# Editing a nanobody against an Amycolatopsis STAS domain-containing protein

Target sequence: MPSMSVPRPRDSRRRASAAFAVTRTGAASVVTTAGELDATVTDQFAALLADELHRQPRALVCDTSAVEFCAARALTILIDMVADAAAARVPFAVVGRRRAVLRPITALGLEQVLPVHRSVEEALDRLTLSADPSGLDAHGSSRR

Starting nanobody: EVQLVESGGGLVQAGGSLRLSCVASGIAISELILAWYRQPPGNERDWVATIFREYIAYADSVKGRFTVSRDNAKNTLYLQMNSLEPEDTATYYCWDYRRNIWGQGTLVTVSS

In silico complex, binder last:
Amino acid sequence: MPSMSVPRPRDSRRRASAAFAVTRTGAASVVTTAGELDATVTDQFAALLADELHRQPRALVCDTSAVEFCAARALTILIDMVADAAAARVPFAVVGRRRAVLRPITALGLEQVLPVHRSVEEALDRLTLSADPSGLDAHGSSRR
Amino acid sequence: EVQLVESGGGLVQAGGSLRLSCVASGIAISELILAWYRQPPGNERDWVATIFREYIAYADSVKGRFTVSRDNAKNTLYLQMNSLEPEDTATYYCWDYRRNIWGQGTLVTVSS
């Protein structure tokens, strides 16, 4: 459905088009994103993901389950994060089920470049299966 | 303003080859996320191939027969189509994902 170009911050100049939250546990840093990842917030989005990556968590997850619009630059940021996280040896996953994120990936045939998981739990299970499950070490292409 | 113009379509016999071009203006082609789509007569548009930085992807139906490339000096994206089949008959479009801009299309007809 077209939706939509989504409104800019209305009369409130302080209201952003998207909200971000970070949850850090021993297993992962989870960046949760909600709303519209448009040009007004994509610099903030990139910086947030980069900052969390630099903390060297055991895994980094970007949860886009509540994203309603995903600008092309936001997709580029996620794809770049796949490469950056691999270079930093931090397992990285994207979570989401909404058309706003899945449709551009399918429309461009990029499913193998940016696999999207259905839930944070699924993403962490997949990242853990690539590593020693008992360890939950910072994982990914590093050794376990 | 960004514009995309396709050319190179025409009539070709099955088994033949054809090269399509998509010339971009208004921005360097190296900065675009570009896809080829095709629309068979009476059907919906189908994804054919994408080029984005070093990533190139193809639809299963064209793998091994079609090749995407670009020439930055000519600001042009190419689709080399080999071993053409009648099922490849379609209007082929170049698409700039970021700006949601389509070219006007170029018709390819593959006769048996």
């Amino acid at each position: 459905m077209p939706s939509m170009s989504v409104p800019r911050p209305r009369d409130s100049r302080r209201r952003a088009s998207a909200a971000f939250a970070v949850t850090r546990t021993g297993a992962a840093s989870v960046v949760t994103t909600a709303g519209e990842l448009d040009a007004t917030v994509t610099d903030q989005f990139a910086a947030l993901l980069a900052d969390e990556l630099h903390r060297q968590p055991r895994a980094l997850v970007c949860d886009t389950s509540a994203v309603e619009f995903c600008a092309a630059r936001a997709l580029t940021i996620l794809i770049d994060m796949v490469a950056d996280a691999a270079a930093a040896r931090v397992p990285f996953a994207v979570v989401g089920r909404r058309r706003a994120v899945l449709r551009p990936i399918t429309a461009l045939g990029l499913e193998q470049v940016l696999p999207v998981h259905r839930s944070v739990e699924e993403a962490l299970d997949r990242l853990t299966l690539s590593a020693d499950p008992s360890g939950l070490d910072a994982h990914g292409s590093s050794r376990r | 303003e960004v514009q995309l113009v396709e050319s190179g379509g025409g009539l070709v016999q099955a088994g033949g080859s054809l090269r399509l071009s998509c010339v971009a203006s208004g921005i360097a082609i190296s900065e675009l996320i570009l896809a080829w789509y095709r629309q068979p007569p009476g059907n919906e548009r189908d994804w054919v191939a994408t080029i984005f930085r070093e990533y190139i992807a193809y639809a299963d139906s064209v793998k091994g027969r079609f090749t995407v490339s670009r020439d930055n000096a000519k600001n042009t994206l190419y689709l080399q189509m080999n071993s053409l089949e009648p099922e490849d008959t379609a209007t082929y479009y170049c698409w700039d994902y970021r700006r949601n801009i389509w070219g006007q299309g170029t018709l390819v007809t593959v006769s048996s």

The site on this STAS domain-containing protein is mostly helical and nonpolar. One stretch supplies A72, L75, T76, I79, V82, A83 and the acidic D80. Another supplies P104, A107, L108, L110, Q112, V113 and the loop residue G109.

The nanobody starts with I33, W47, T50, W95 and Y97 around target L108, while its Y37 and T50 hydrogen-bond to the target backbone. Numbering is sequential along each chain, without antibody conventions.

All structures and binding outcomes here are computed predictions, not measurements. Each variant edits the nanobody and is compared with the baseline, the best design so far.

## Variant 1: T50→I and F52→Y

In CDR2, T50 touches target L108 and hydrogen-bonds to its backbone, while F52 rests on target T76 and I79. Predicted binding is far weaker, and no reliable pose emerges. Isoleucine lacks threonine's hydroxyl, a plausible cause, though the edits are not separated.

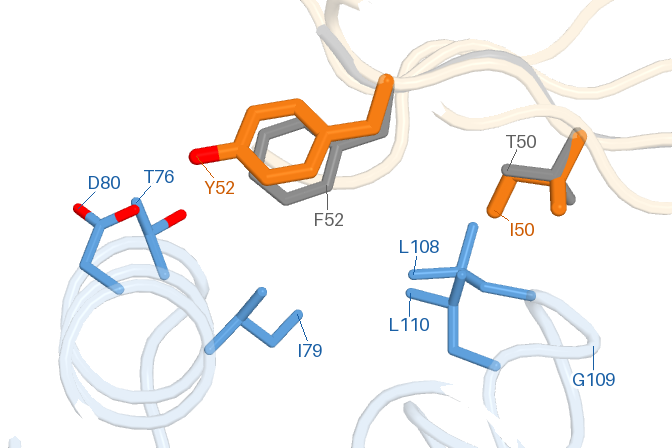
T50→I and F52→Y overlaid on the baseline pose near target T76, I79 and L108, with old side chains gray, new ones orange and target residues blue. These views use one predicted model apiece and draw its polar contacts as dashes; only those that persist from model to model count as bonds in the text.

## Variant 2: R53→P and Y97→D

R53 in CDR2 forms a salt bridge with target D80, and Y97 in CDR3 covers target A72, L75, P104 and L108. The result is a much poorer predicted binder, with no dependable pose. Proline could distort CDR2, and aspartate would put charge against a greasy patch.

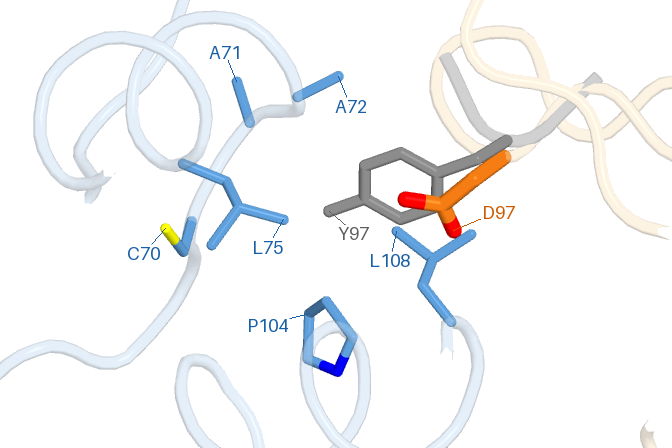
Y97→D overlaid on the baseline pose near target A72, L75, P104 and L108.

## Variant 3: F52→Y and Y55→F

These CDR2 rings both touch target I79, with F52 also on target T76 and Y55 on target V113. Predicted affinity increases greatly, and both edits carry forward.

Y52 keeps its packing and adds a hydrogen bond to target D80, while F55 holds the same nonpolar partners. Nanobody I33 also gains target T76, and T50 gains target L110. The pair seems to put a hydroxyl where a carboxylate can accept it and remove one from oily surroundings. It also points to T50→I as the trouble in variant 1.

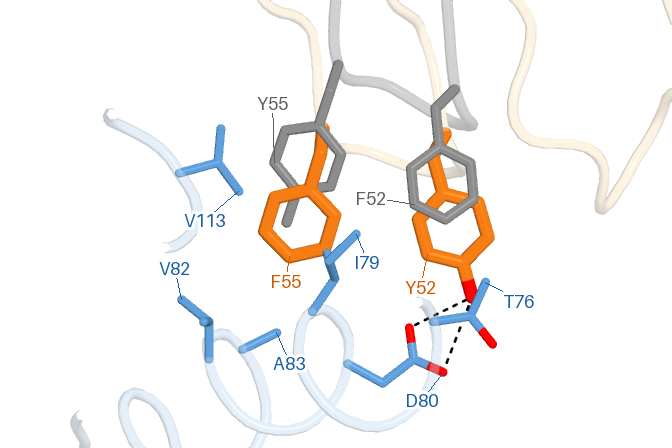
F52→Y and Y55→F beside target T76, I79, D80 and V113.

## Variant 4: I33→V and R53→K

I33 in CDR1 touches target T76 and L108, and R53 pairs with target D80. Predicted binding is essentially unchanged, so the baseline stays. The shorter V33 retains only L108, and K53 preserves the salt bridge. Both conservative swaps appear tolerable.

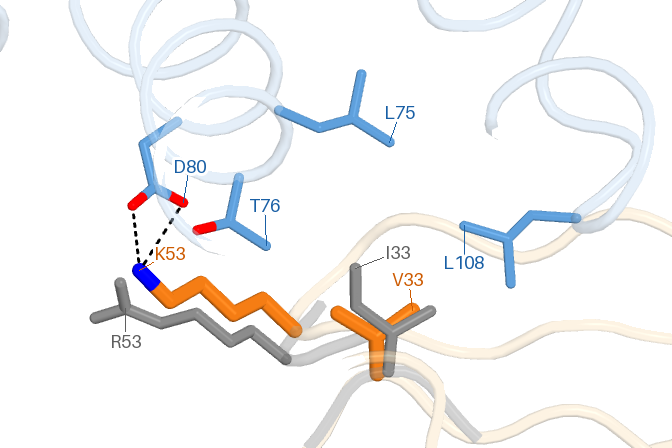
I33→V and R53→K near target T76, D80 and L108.

## Variant 5: Y52→P and Y97→N

Y52 contacts target T76, I79 and D80, while Y97 spans the patch from target A72 to L108. Predicted affinity decreases sharply, and the complex cannot be placed with confidence. Losing both aromatic rings probably removes too much packing surface.

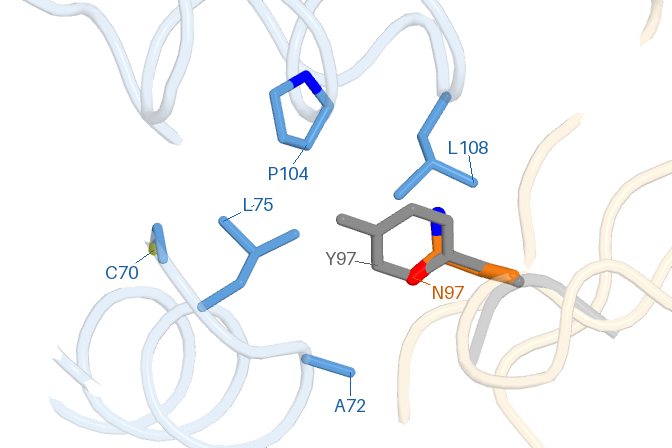
Y97→N overlaid on the baseline pose near target A72, L75, P104 and L108.

## Variant 6: F55→P and W95→Y

F55 lies on target I79 and V113, and W95 in CDR3 lies on target A107 and L108. This is a far poorer predicted binder, again without a trustworthy pose. Proline may bend CDR2, or tyrosine may fail to fill tryptophan's space.

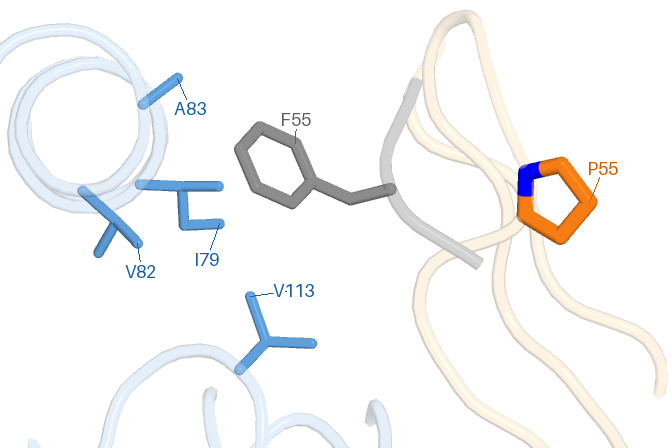
F55→P overlaid on the baseline pose near target I79, V82, A83 and V113.

## Variant 7: E54→Q

E54 in CDR2 only grazes target A83. Predicted binding is stronger, and Q54 joins the baseline. It makes the same marginal contact, so contacts do not explain the gain. Removing a negative charge in the neighborhood of target D80 is one possibility.

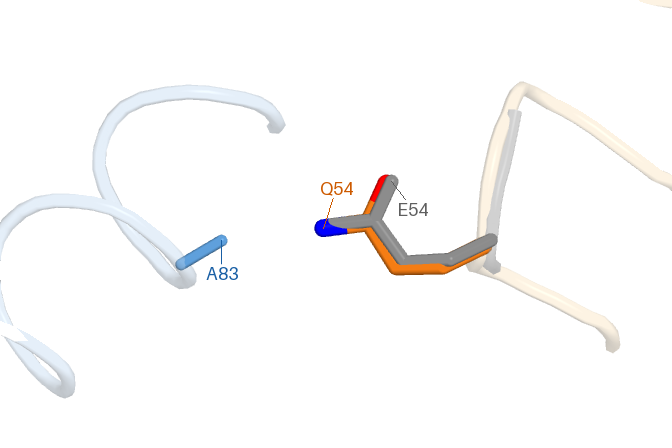
E54→Q beside target A83.

## Variant 8: W95→G and Y97→F

W95 touches target A107 and L108, while Y97 in this baseline touches target A72, P104 and L108. Predicted affinity decreases substantially. G95 makes no lasting contact, whereas F97 still packs against target L75, P104 and L108. The space vacated by tryptophan is the likelier problem.

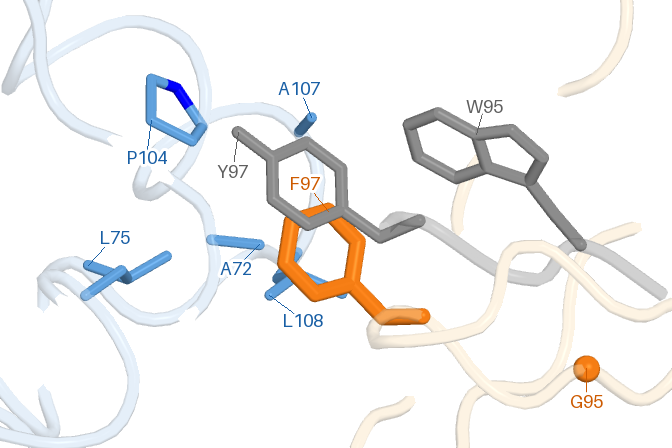
W95→G and Y97→F near target L75, P104, A107 and L108.

## Variant 9: I33→V and Y52→W

I33 and Y52 share target T76, with I33 also on target L108 and Y52 on target I79 and D80. Predicted binding is much weaker.

W52 still hydrogen-bonds to D80, but both edited residues lose T76. Nanobody Y97 and R98 pick it up, and R98 comes close to the like-charged target R73. Since V33 is tolerated in variant 4, the bulkier indole probably disturbs the fit.

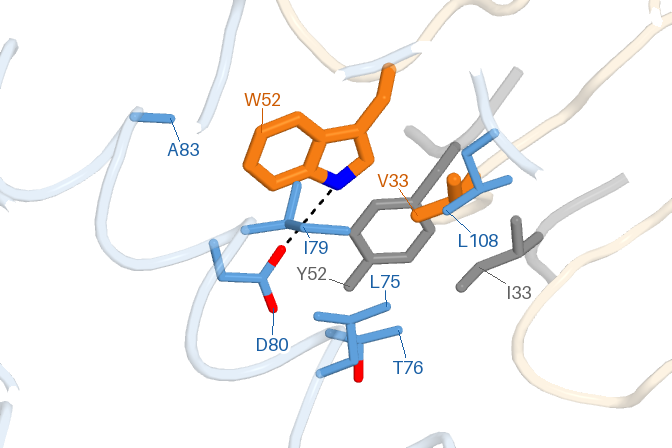
I33→V and Y52→W near target T76, I79, D80 and L108.

## Variant 10: R53→P

This time R53, the salt-bridge partner of target D80, changes alone. Predicted affinity decreases markedly. P53 has no stable target contact, nanobody I33 loses target T76, and T50 loses target L110. These wider losses suggest that proline's rigid backbone reshapes CDR2.

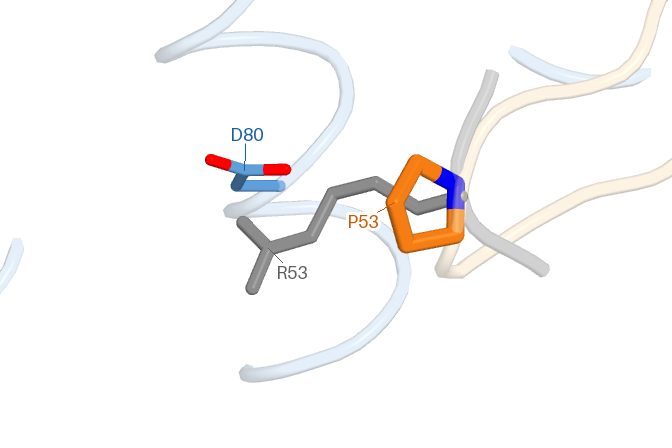
R53→P beside target D80.

## Variant 11: I56→L and R98→Q

I56 in CDR2 has no consistent target contact, and R98 in CDR3 rests on target A72. Together the edits give a better predicted binder, and both are kept.

L56 brushes target V113, and Q98 stays on A72. Nanobody I33 gains target L75, A57 packs against target Q112, and Y58 makes a backbone hydrogen bond with Q112, although T50 loses target L110. Less repulsion from target R73 or a better-seated CDR2 could be responsible.

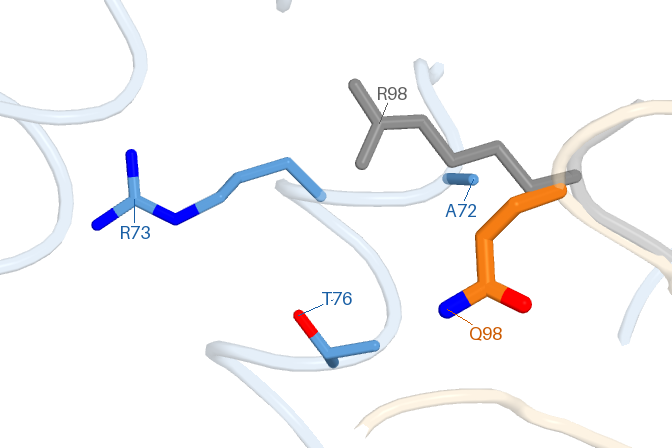
R98→Q near target A72, R73 and T76.

## Variant 12: Q98→F

Q98 touches target A72. With phenylalanine there, predicted binding is weaker, and the edit is dropped. F98 contacts both A72 and target R73, so the extra contact does not pay off. Perhaps this edge suits a neutral polar group better than a bulky ring.

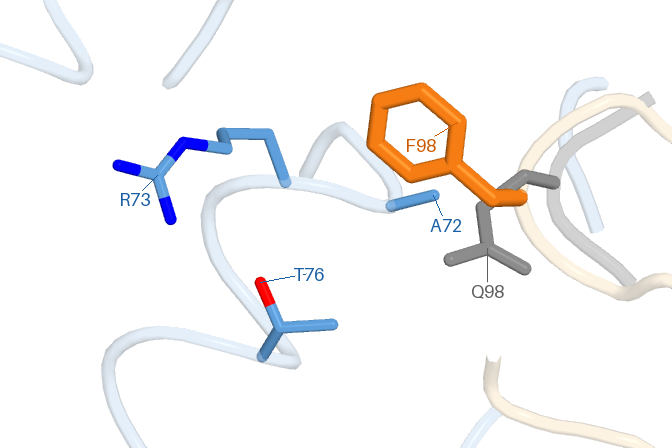
Q98→F near target A72, R73 and T76.

## Variant 13: R53→H

The baseline's R53 is still paired with target D80. Predicted affinity holds about steady, and arginine stays. H53 makes only glancing contact with D80, so the salt bridge looks dispensable. That supports a backbone explanation for variant 10.

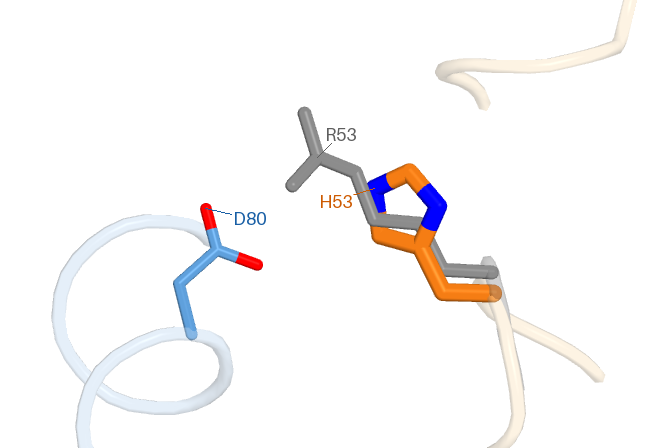
R53→H beside target D80.

## Variant 14: Y97→F and Q98→N

Y97 covers target A72, L75, P104 and L108, and Q98 shares A72. The variant is a comparable predicted binder and is not adopted. Both replacements keep those contacts. Position 97 apparently needs the ring more than the hydroxyl, which further implicates W95→G in variant 8.

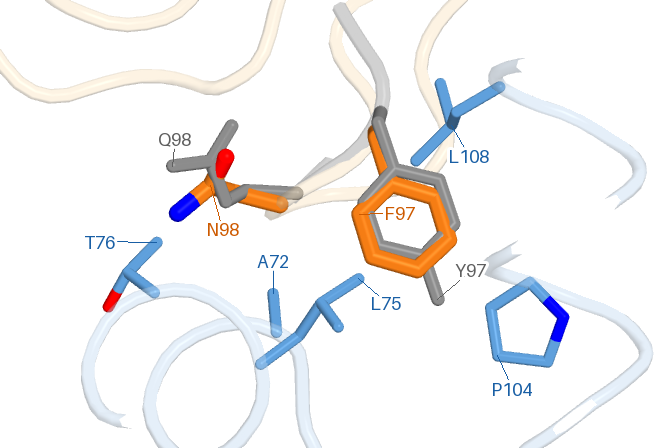
Y97→F and Q98→N near target A72, L75, P104 and L108.

## Variant 15: A35→L and A57→Y

A35 in CDR1 skims target L108, and A57 in CDR2 sits against target Q112. Predicted binding is far weaker.

L35 packs against L108, and Y57 moves onto target L110 and V113. Meanwhile nanobody I33 loses target L75, T50 loses its packing on L108, and F55 loses target V82. One or both larger side chains likely wedge the surfaces apart.

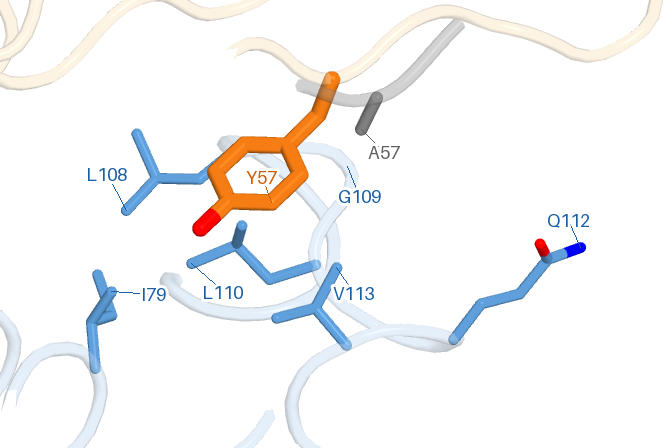
A57→Y near target L110, Q112 and V113.

## Variant 16: I33→L and Q98→R

I33 touches target L75, T76 and L108, and Q98 touches target A72. Predicted affinity decreases, so neither edit is kept.

L33 loses L75, while R98 remains on A72. Nanobody T50 regains target L110, but F55 leaves target V82, and A57 and Y58 release target Q112. This largely undoes the contact changes of variant 11. Restored charge near target R73 or leucine's different branching could explain it.

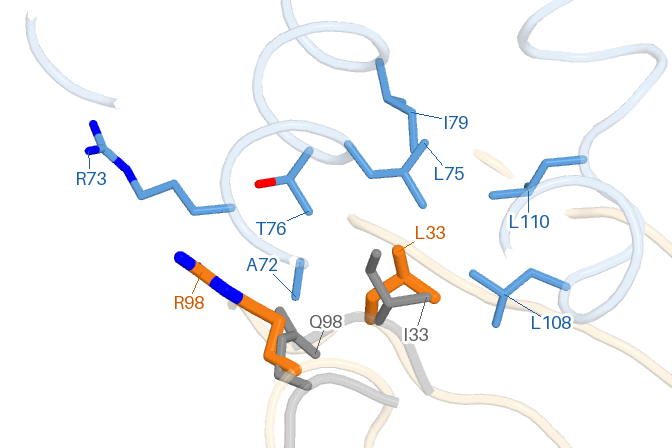
I33→L and Q98→R near target A72, R73, L75 and L108.

## Variant 17: F55→Y and Y58→S

F55 now covers target I79, V82, A83 and V113, and Y58 has its backbone hydrogen bond with target Q112. Predicted binding is about the same, and the baseline stands.

Y55 keeps only I79 and V113, and S58 has no persistent contact. Nanobody I33 loses target L75 and A57 loses Q112, perhaps offset by T50 packing against target L110 and R53 against target D80. Tolerance of Y55 hints that F52→Y supplies most of the gain in variant 3.

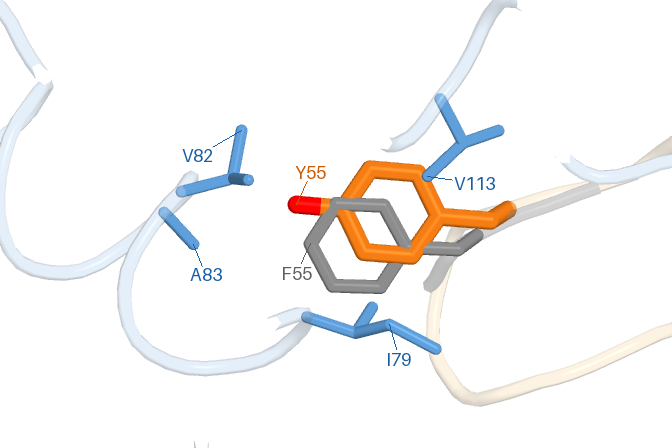
F55→Y beside target I79, V82, A83 and V113.

## The final design

The overall best is variant 11, carrying F52→Y, E54→Q, Y55→F, I56→L and R98→Q. Its predicted binding is far stronger than the starting nanobody's, and its interface is modeled with confidence.

Final sequence: EVQLVESGGGLVQAGGSLRLSCVASGIAISELILAWYRQPPGNERDWVATIYRQFLAYADSVKGRFTVSRDNAKNTLYLQMNSLEPEDTATYYCWDYQRNIWGQGTLVTVSS

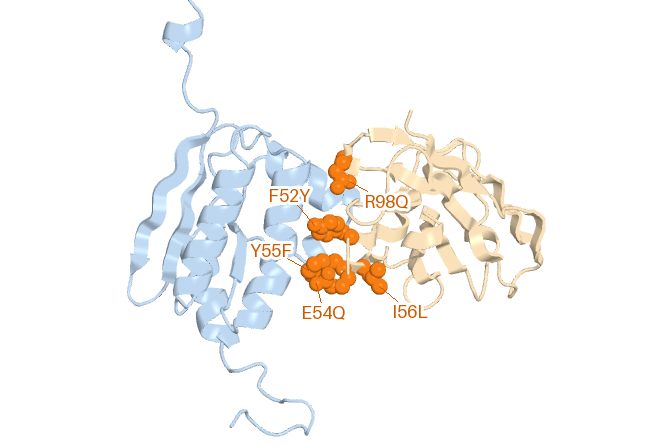
The whole final complex, with the target pale blue, the nanobody pale orange and side chains that differ from the start as orange spheres.

## What this target wants

The predictions favor enclosing target L108 with nanobody I33, W47, T50, W95 and a tyrosine or phenylalanine at 97, while Y37 and T50 hydrogen-bond to the target backbone. In CDR2, they favor tyrosine at 52 to cover target I79 and reach D80, plus an aromatic at 55 against target V113. Nanobody position 53 accepts arginine, lysine or histidine, and neutral amides suit 54 and 98. L56 arrives alongside Q98, so its own contribution is uncertain.

They disfavor proline at 53 and phenylalanine at 98. With less certainty, because the edits come in pairs, they also argue against proline at 52 or 55, isoleucine at 50, tryptophan at 52, shrinking 95, small polar residues at 97, and enlarging 35 and 57 together.